# Fitting a minibinder to the helical face of ComFB

The surface covered by this binder is mostly helical, with nonpolar side chains lying among charged and polar ones. It belongs to the competence protein ComFB from Oscillospiraceae, and the sequence used may represent a single domain.

Target sequence: MAMKYQNIMEDFVTMKLDEVIDDLNCCKCDQCRRDIISYALNRLAPKYVSTDTGRALAKVGLMSSQAEIDVLTAIYEGAEVVRKHPRHPVPKK

Starting binder, 66 residues in three helices: DEDEEAFFDERLGVLRRRGKPRLYRIFKRLFRRLVRERRRARGGRLSRREIREIVAQIEERMLRII

Predicted starting complex, target first:
């Protein structure tokens, strides 16, 4: 099913979280991941695209070092919030 | 390159001393990837200026956090 439009930051943030989640020392469950992603997305400017060409151009912009630094910082901040305020018992391992 | 990593640690190592070792690891991974990508685009080693530019971008963000 083709998307009518999408915020490419959703996929980008998810991908970056998967790359760094082991460094975050937080719960990796689906809910904690959703909490971190939601936190980060709410602190980042959305990048909506509606065409394959627009998606490709937006992805080029996300390859900049500044865009990546901003995303990783938002993820780190979200992980700090989740670690300090877990919605479920913290896994013992 | 050892010189690249040493320069990164000179500027960003403070994160470990400030009790932010997780952020240090994330930024170090980012630094290594940015260097690798820029080296691939150049087809060779990066100049000191290029390394300083990458580190400065990360350091600028760090300073807003600490």
């Amino acid at each position: 099913m083709a998307m009518k439009y999408q915020n490419i930051m959703e996929d980008f943030v998810t991908m970056k979280l998967d790359e760094v989640i082991d460094d975050l020392n937080c719960c990796k469950c689906d809910q904690c991941r959703r909490d971190i992603i939601s936190y980060a997305l709410n602190r980042l400017a959305p990048k909506y695209v509606s065409t394959d060409t627009g998606r490709a151009l937006a992805k080029v912009g996300l390859m900049s070092s500044q865009a990546e630094i901003d995303v990783l910082t938002a993820i780190y901040e979200g992980a700090e919030v989740v670690r300090k305020h877990p919605r479920h018992p913290v896994p013992k391992k | 390159d050892e010189d690249e990593e040493a320069f990164f640690d000179e500027r960003l190592g403070v994160l470990r001393r400030r009790g932010k070792p997780r952020l240090y690891r994330i930024f170090k991974r980012l630094f290594r990837r940015l260097v690798r990508e820029r080296r691939r685009a150049r087809g060779g080693r990066l100049s000191r200026r290029e390394i300083r530019e990458i580190v400065a971008q990360i350091e600028e963000r760090m300073l807003r956090i600490i």

All structures and outcomes here are model predictions, so experiments might show something different. Edits are always in the binder, and each variant is built on and compared with the incumbent, the best design so far.

## Variant 1

What does Q57Y + R61Y do in helix 3?

The pair is predicted to be harmful. Binder Q57 hydrogen-bonds to target S65, while R61 lies against target I69 and hydrogen-bonds to T73. With tyrosines there, no reliable bound structure emerges. Rigid rings may fit poorly where flexible polar chains sat.

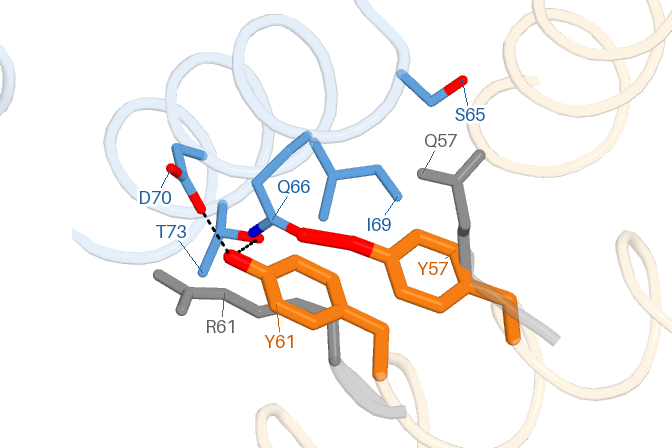
Q57Y + R61Y near target S65, I69 and T73, with old side chains gray, new ones orange and target residues blue. Only one of the repeated predictions is pictured each time, with dashes for its possible hydrogen bonds; the discussion ignores those that don't recur across predictions.

## Variant 2

How does K20W fare in the loop before helix 2?

Computed binding goes down. The lysine only grazes target Y76, and with tryptophan the binder has no dependable placement. The large ring may be hard to accommodate, though the contacts cannot confirm this.

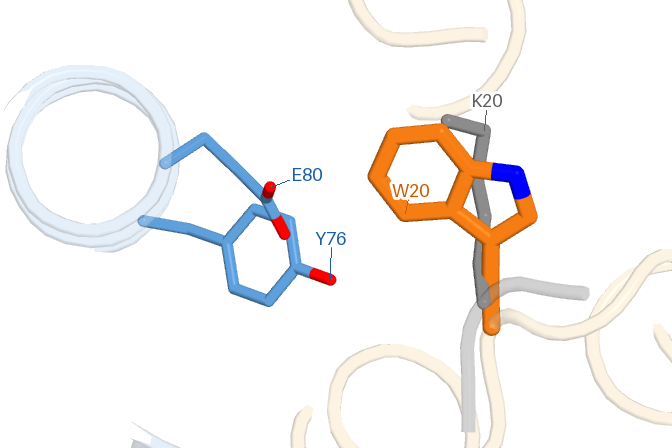
K20W with target Y76 and E80.

## Variant 3

What follows from I58F in helix 3?

This variant is predicted to bind far better and becomes the incumbent. Both side chains rest on target I69, but the binder shifts: its R33 and E37 gain hydrogen bonds to target S65, while its R22 leaves target L24 and N25. The broader nonpolar ring probably seats the helices more favorably.

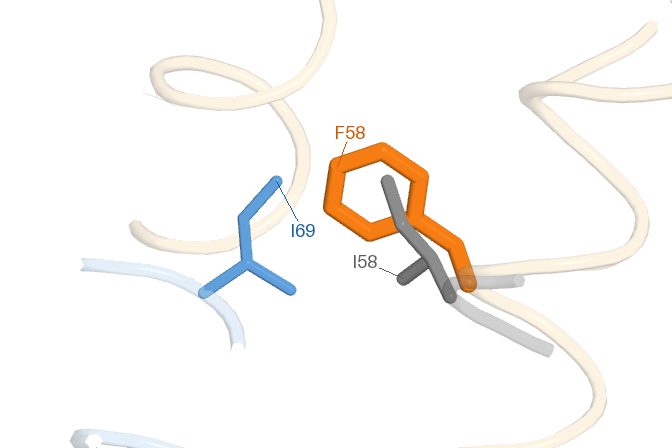
I58F beside target I69, with the old binder laid onto the new pose.

## Variant 4

How does K20H + R22A affect the loop and the start of helix 2?

The modelled interface improves, and both edits are kept. Binder K20 had paired with target E80, whereas H20 packs against and hydrogen-bonds to target Y76, as suits a small polar ring. Binder R22 lay against target D23, which alanine only brushes.

The binder shifts again. Its R25 bonds to target D23 and its I26 reaches target V20, while the new bonds to S65 disappear. Neither edit can be credited alone.

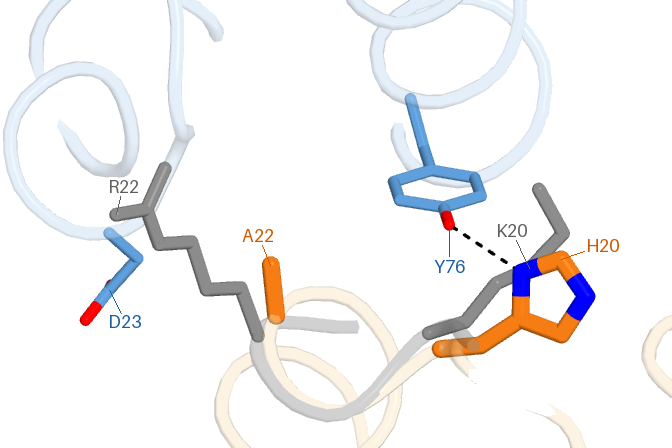
K20H + R22A near target D23 and Y76, with the old binder laid onto the new pose.

## Variant 5

What happens with I26L + L30F + Q57T, spanning helices 2 and 3?

The variant is predicted to bind worse. Binder L26 retains the contacts with target V20, D23 and L72. F30 gives up target I69 and reaches K16 and V20, while T57 loses the hydrogen bond to target S65. These shapes may fit less snugly, but the cause is not isolated.

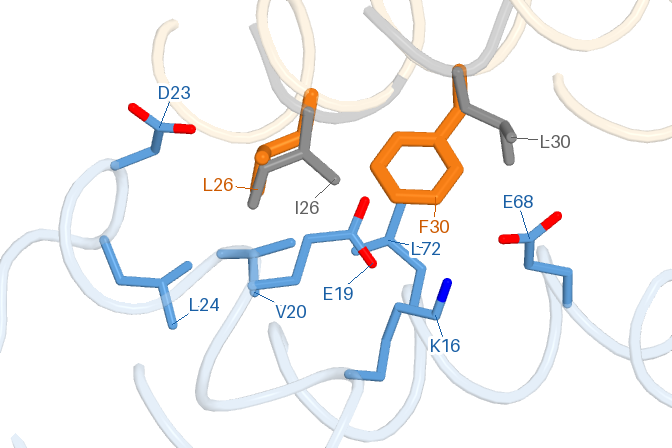
I26L + L30F among target K16, V20, D23, E68 and L72.

## Variant 6

What comes of D1S + L34I + E37R, at the N-terminus and in helix 2?

Computed binding goes up, and all three edits join the incumbent. Binder position 1 stays clear of the target, and I34 touches target S65 as leucine did. Where E37 had no stable partner, R37 forms a salt bridge with target E68 and a hydrogen bond to the M63 backbone.

Binder R33 switches from target E68 to E19, and R38 bonds to target S65. Placing a positive charge beside an acid is the likeliest source of the gain, though it is not tested alone.

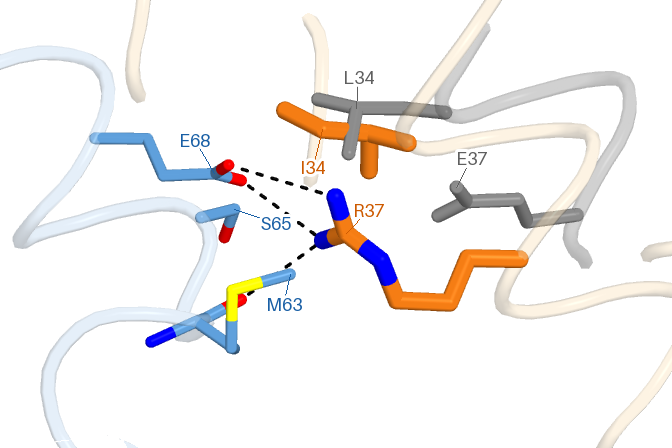
L34I + E37R with target M63, S65 and E68.

## Variant 7

How does helix 2 respond to L23W + R25Q + I26V?

The modelled interface deteriorates sharply. In the incumbent, L23 rests on target Y76, R25 pairs with target D23, and I26 covers target V20, D23 and L72. The variant has no trustworthy bound arrangement. Enlarging one nonpolar side chain while shrinking another may spoil the fit.

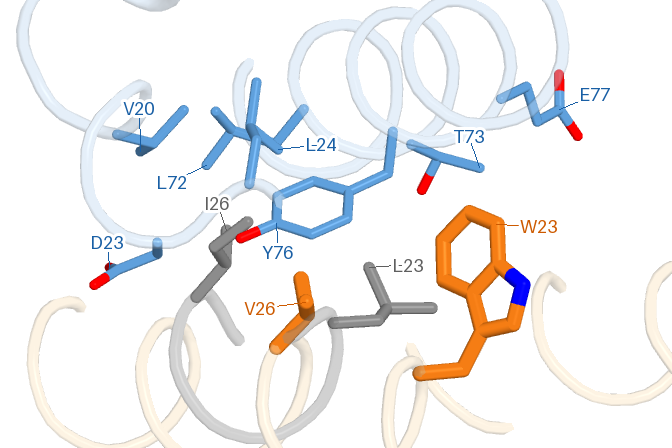
L23W + I26V near target V20, D23, L72 and Y76.

## Variant 8

What is the effect of L30I + R33Y + R37M in helix 2?

The set is predicted to be very harmful. The binder shifts, taking position 30 from target E68, I69 and L72 to L72, T73 and Y76. Y33 bonds to the target E19 backbone and packs nearby, but neither it nor M37 can form the arginines' salt bridges. Binder H20 and L23 also leave target Y76. Losing the charges may let helix 2 slip.

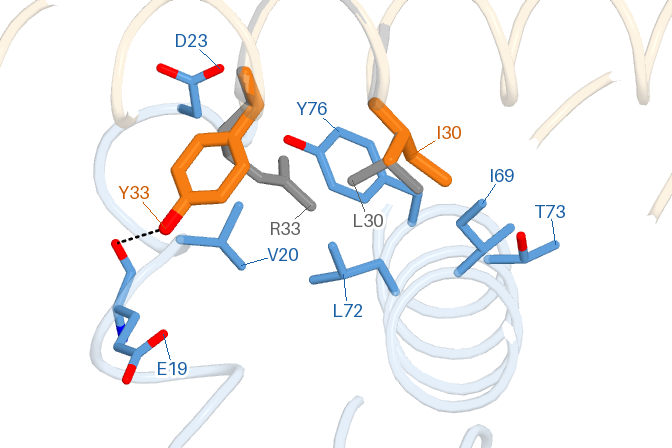
L30I + R33Y near target E19, V20, L72 and Y76, with the old binder laid onto the new pose.

## Variant 9

Where does R25L + R37H + Q57F, in helices 2 and 3, leave the design?

Computed binding falls. Binder L25 and H37 lack steady contacts, forfeiting the arginines' links to target D23, M63 and E68. F57 leans on target Q66 instead of hydrogen-bonding to S65. Histidine, shorter and mostly neutral, is probably a poor substitute beside E68, though any of the edits could contribute.

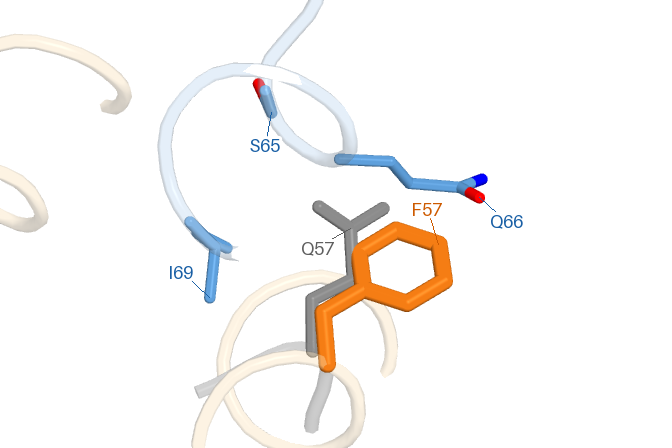
Q57F with target S65, Q66 and I69.

## Variant 10

Does R61K in helix 3 make a difference?

It is predicted to be harmless, and the incumbent stays. Like arginine, lysine lies across target I69 and T73 and forms a salt bridge with D70. A long chain with a positive tip appears sufficient.

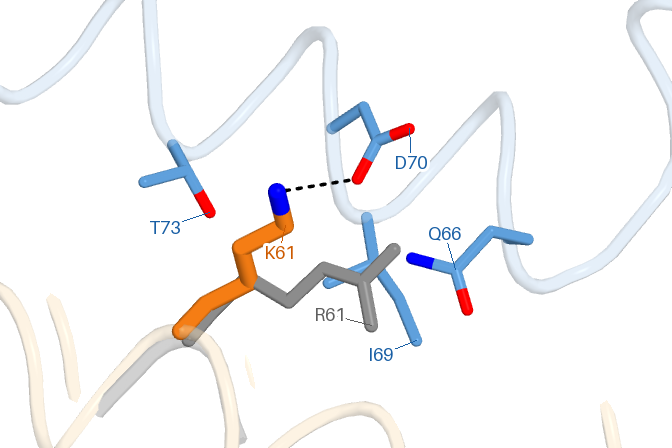
R61K with target I69, D70 and T73.

## Variant 11

What does L30P do midway along helix 2?

The variant is predicted to bind far worse. Proline still touches target E68 and L72 but loses I69, and binder R29, R33 and R37 lose their salt bridges, with R33 moving to target E68. Lacking a backbone NH, proline probably distorts the helix as well as covering less surface.

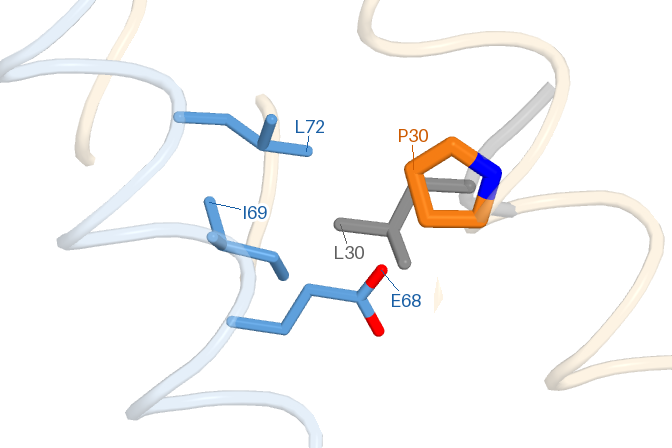
P30 and the leucine it replaces in L30P, beside target E68, I69 and L72.

## Variant 12

How does A22M + R33K play out in helix 2?

The modelled interface deteriorates. Methionine reaches target L24 and N25, beyond alanine's faint contacts. K33 keeps the bridge to target E19 and adds one to E68, still near the positive target K16. Binder R25 loses its bridge to target D23, but the contacts do not clearly explain the decline.

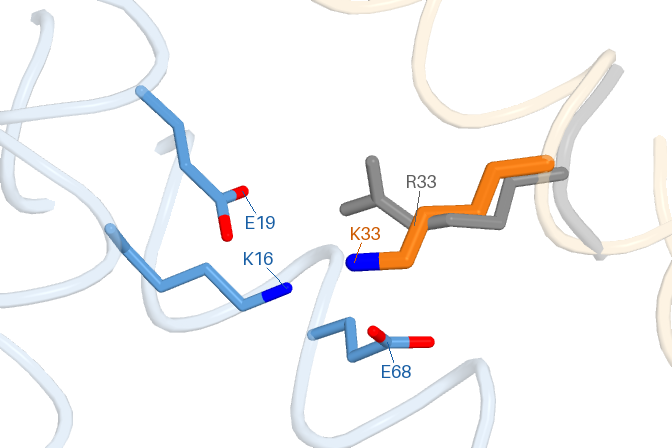
R33K with target K16, E19 and E68.

## Variant 13

What about F7I + P21D, in helix 1 and at the start of helix 2?

Computed binding is essentially unchanged, so neither edit is kept. Neither position has a lasting target contact before or after, which probably explains the tolerance.

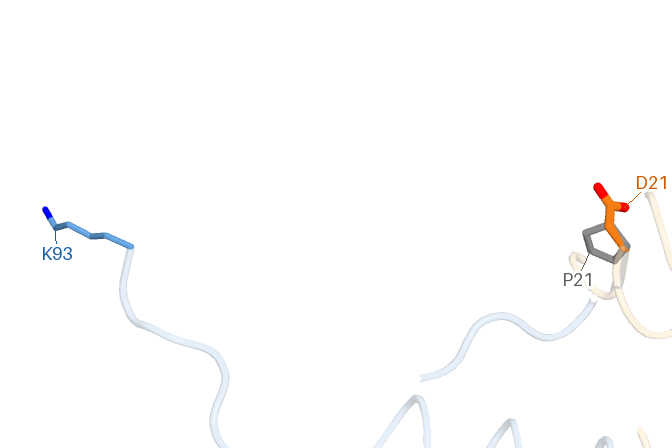
P21D with target K93.

## Variant 14

What results from I26V + R33K + I34T in helix 2?

The combination is predicted to be harmful. The shorter V26 holds target V20 and L72 but loses D23. K33 still pairs with target E19, and T34 still touches target S65, although binder R38 loses its bond there. Thinner nonpolar packing is a plausible cause, but the lysine cannot be excluded.

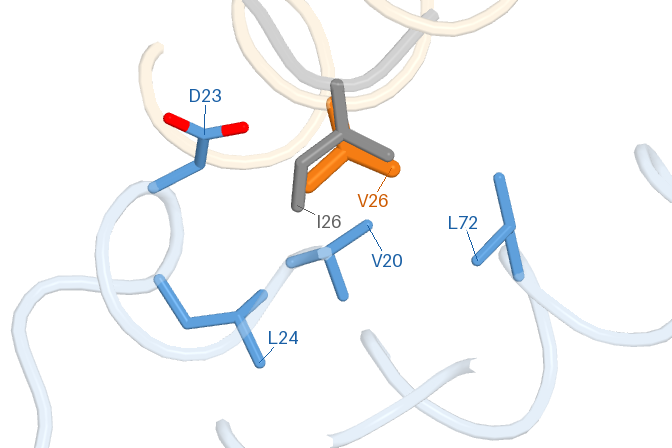
I26V with target V20, D23 and L72.

## Variant 15

How does R25N + R64N fare in helices 2 and 3?

The pair is predicted to be harmless, leaving the incumbent in place. Binder N25 gives up both the salt bridge and the backbone hydrogen bond to target D23, while position 64 has no steady partner either way. Those bonds seem dispensable, perhaps because water competes for them or because new contacts from binder Q57 and I65 compensate.

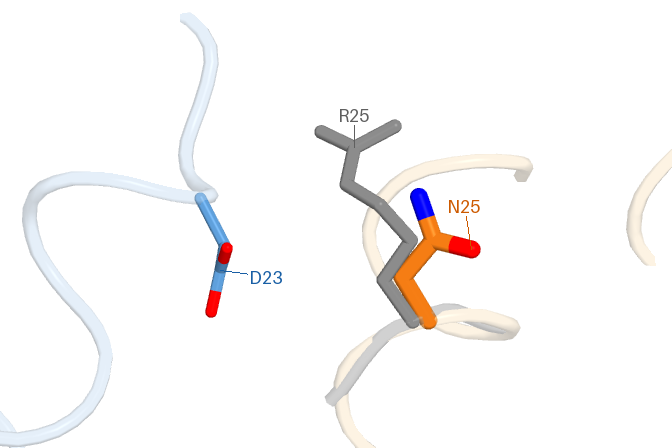
R25N beside target D23.

## Variant 16

What does P21A + I26A do early in helix 2?

This variant is predicted to bind worse. Binder position 21 remains off the interface, while A26 touches only target L72, losing V20 and D23. Since position 21 tolerated aspartate, the missing isoleucine bulk is the likelier cause.

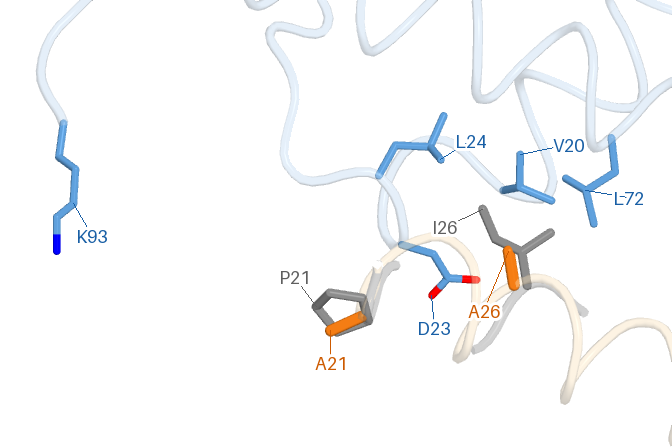
P21A + I26A with target V20, D23, L72 and K93.

## Variant 17

Does R64Q in helix 3 matter?

Computed binding holds level, and the edit is not adopted. Neither side chain engages the target steadily, so the charge seems unnecessary. Binder Q57 and I65 gain contacts with target Q66 and T73, respectively, without evident benefit.

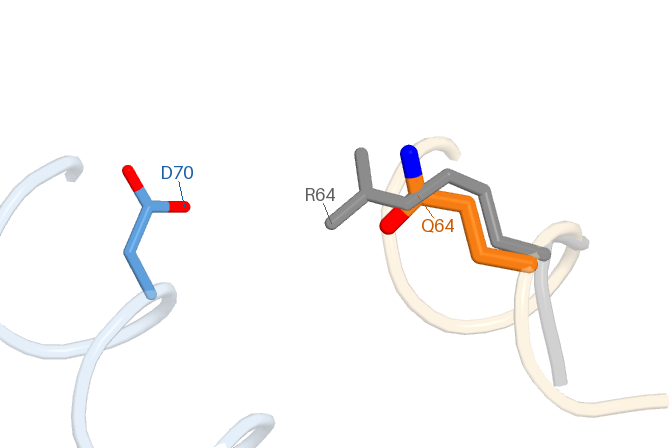
R64Q with target D70.

## Variant 18

What follows from S1N + A22G + F27W, at the N-terminus and in helix 2?

Computed binding goes down. Binder N1 stays off the target, and G22 skims target D23 and Y76 as alanine did. W27 retains phenylalanine's contact with target I69 and adds packing and a hydrogen bond at T73, but binder R61 loses T73 and I65 loses target Y76. Tryptophan may crowd helix 3, or glycine may loosen helix 2.

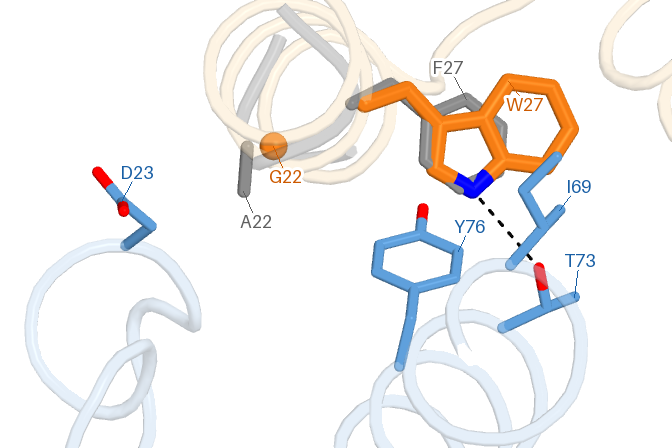
A22G + F27W with target D23, I69, T73 and Y76.

## Variant 19

What is the outcome of L23A + R33Y + R37M in helix 2?

The variant is predicted to bind far worse. The edits remove the leucine resting on target Y76 and the arginines paired with target E19 and E68, and no credible bound structure remains. R33Y + R37M also appears in variant 8, which casts suspicion on that pair without clearing L23A.

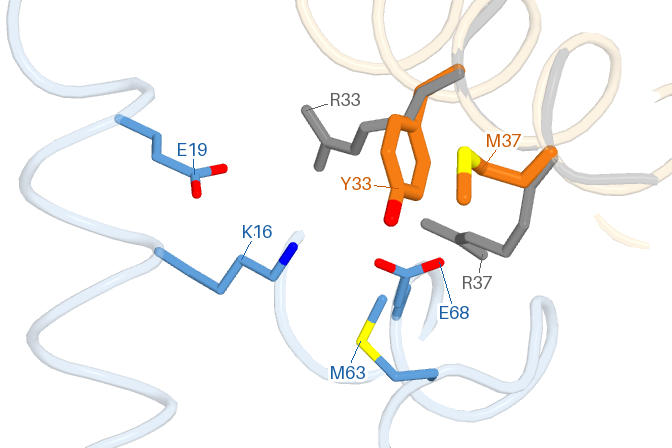
R33Y + R37M near target E19, M63 and E68, with the variant laid onto the earlier design's pose.

## What this target wants from a binder

The best design is variant 6, carrying D1S + K20H + R22A + L34I + E37R + I58F. It is predicted to bind far better than the start, with a confidently modelled interface.

Final sequence: SEDEEAFFDERLGVLRRRGHPALYRIFKRLFRRIVRRRRRARGGRLSRREIREIVAQFEERMLRII

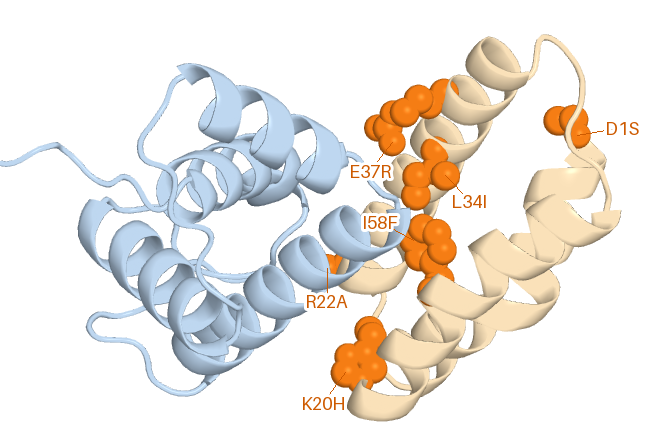
The final complex, with the target pale blue, the binder pale orange and side chains that differ from the start as orange spheres.

The predictions favor a closely fitted nonpolar center over target V20, I69 and L72, supplied by binder I26, F27, L30 and F58. Phenylalanine at 58 is the only gain traced to a single edit. Every variant that changes 26 or 30 is predicted to bind worse, although most include other edits. At target Y76, the favored arrangement is binder H20, L23 and I65, with a small alanine nearby at 22.

Around this center, the predictions favor positive side chains facing target acids: binder R33 at E19, R37 at E68, R29 at D23, and arginine or lysine at 61 for D70. Binder Q57 and R38 offer hydrogen bonds to target S65, with I34 packed alongside. Positions 7, 21, 25 and 64 appear more forgiving.

The predictions argue against proline at 30 and tryptophan at 20. Less directly, they disfavor shrinking I26, removing the charges at 33 and 37, and placing bulkier rings at 23, 27, 57 or 61.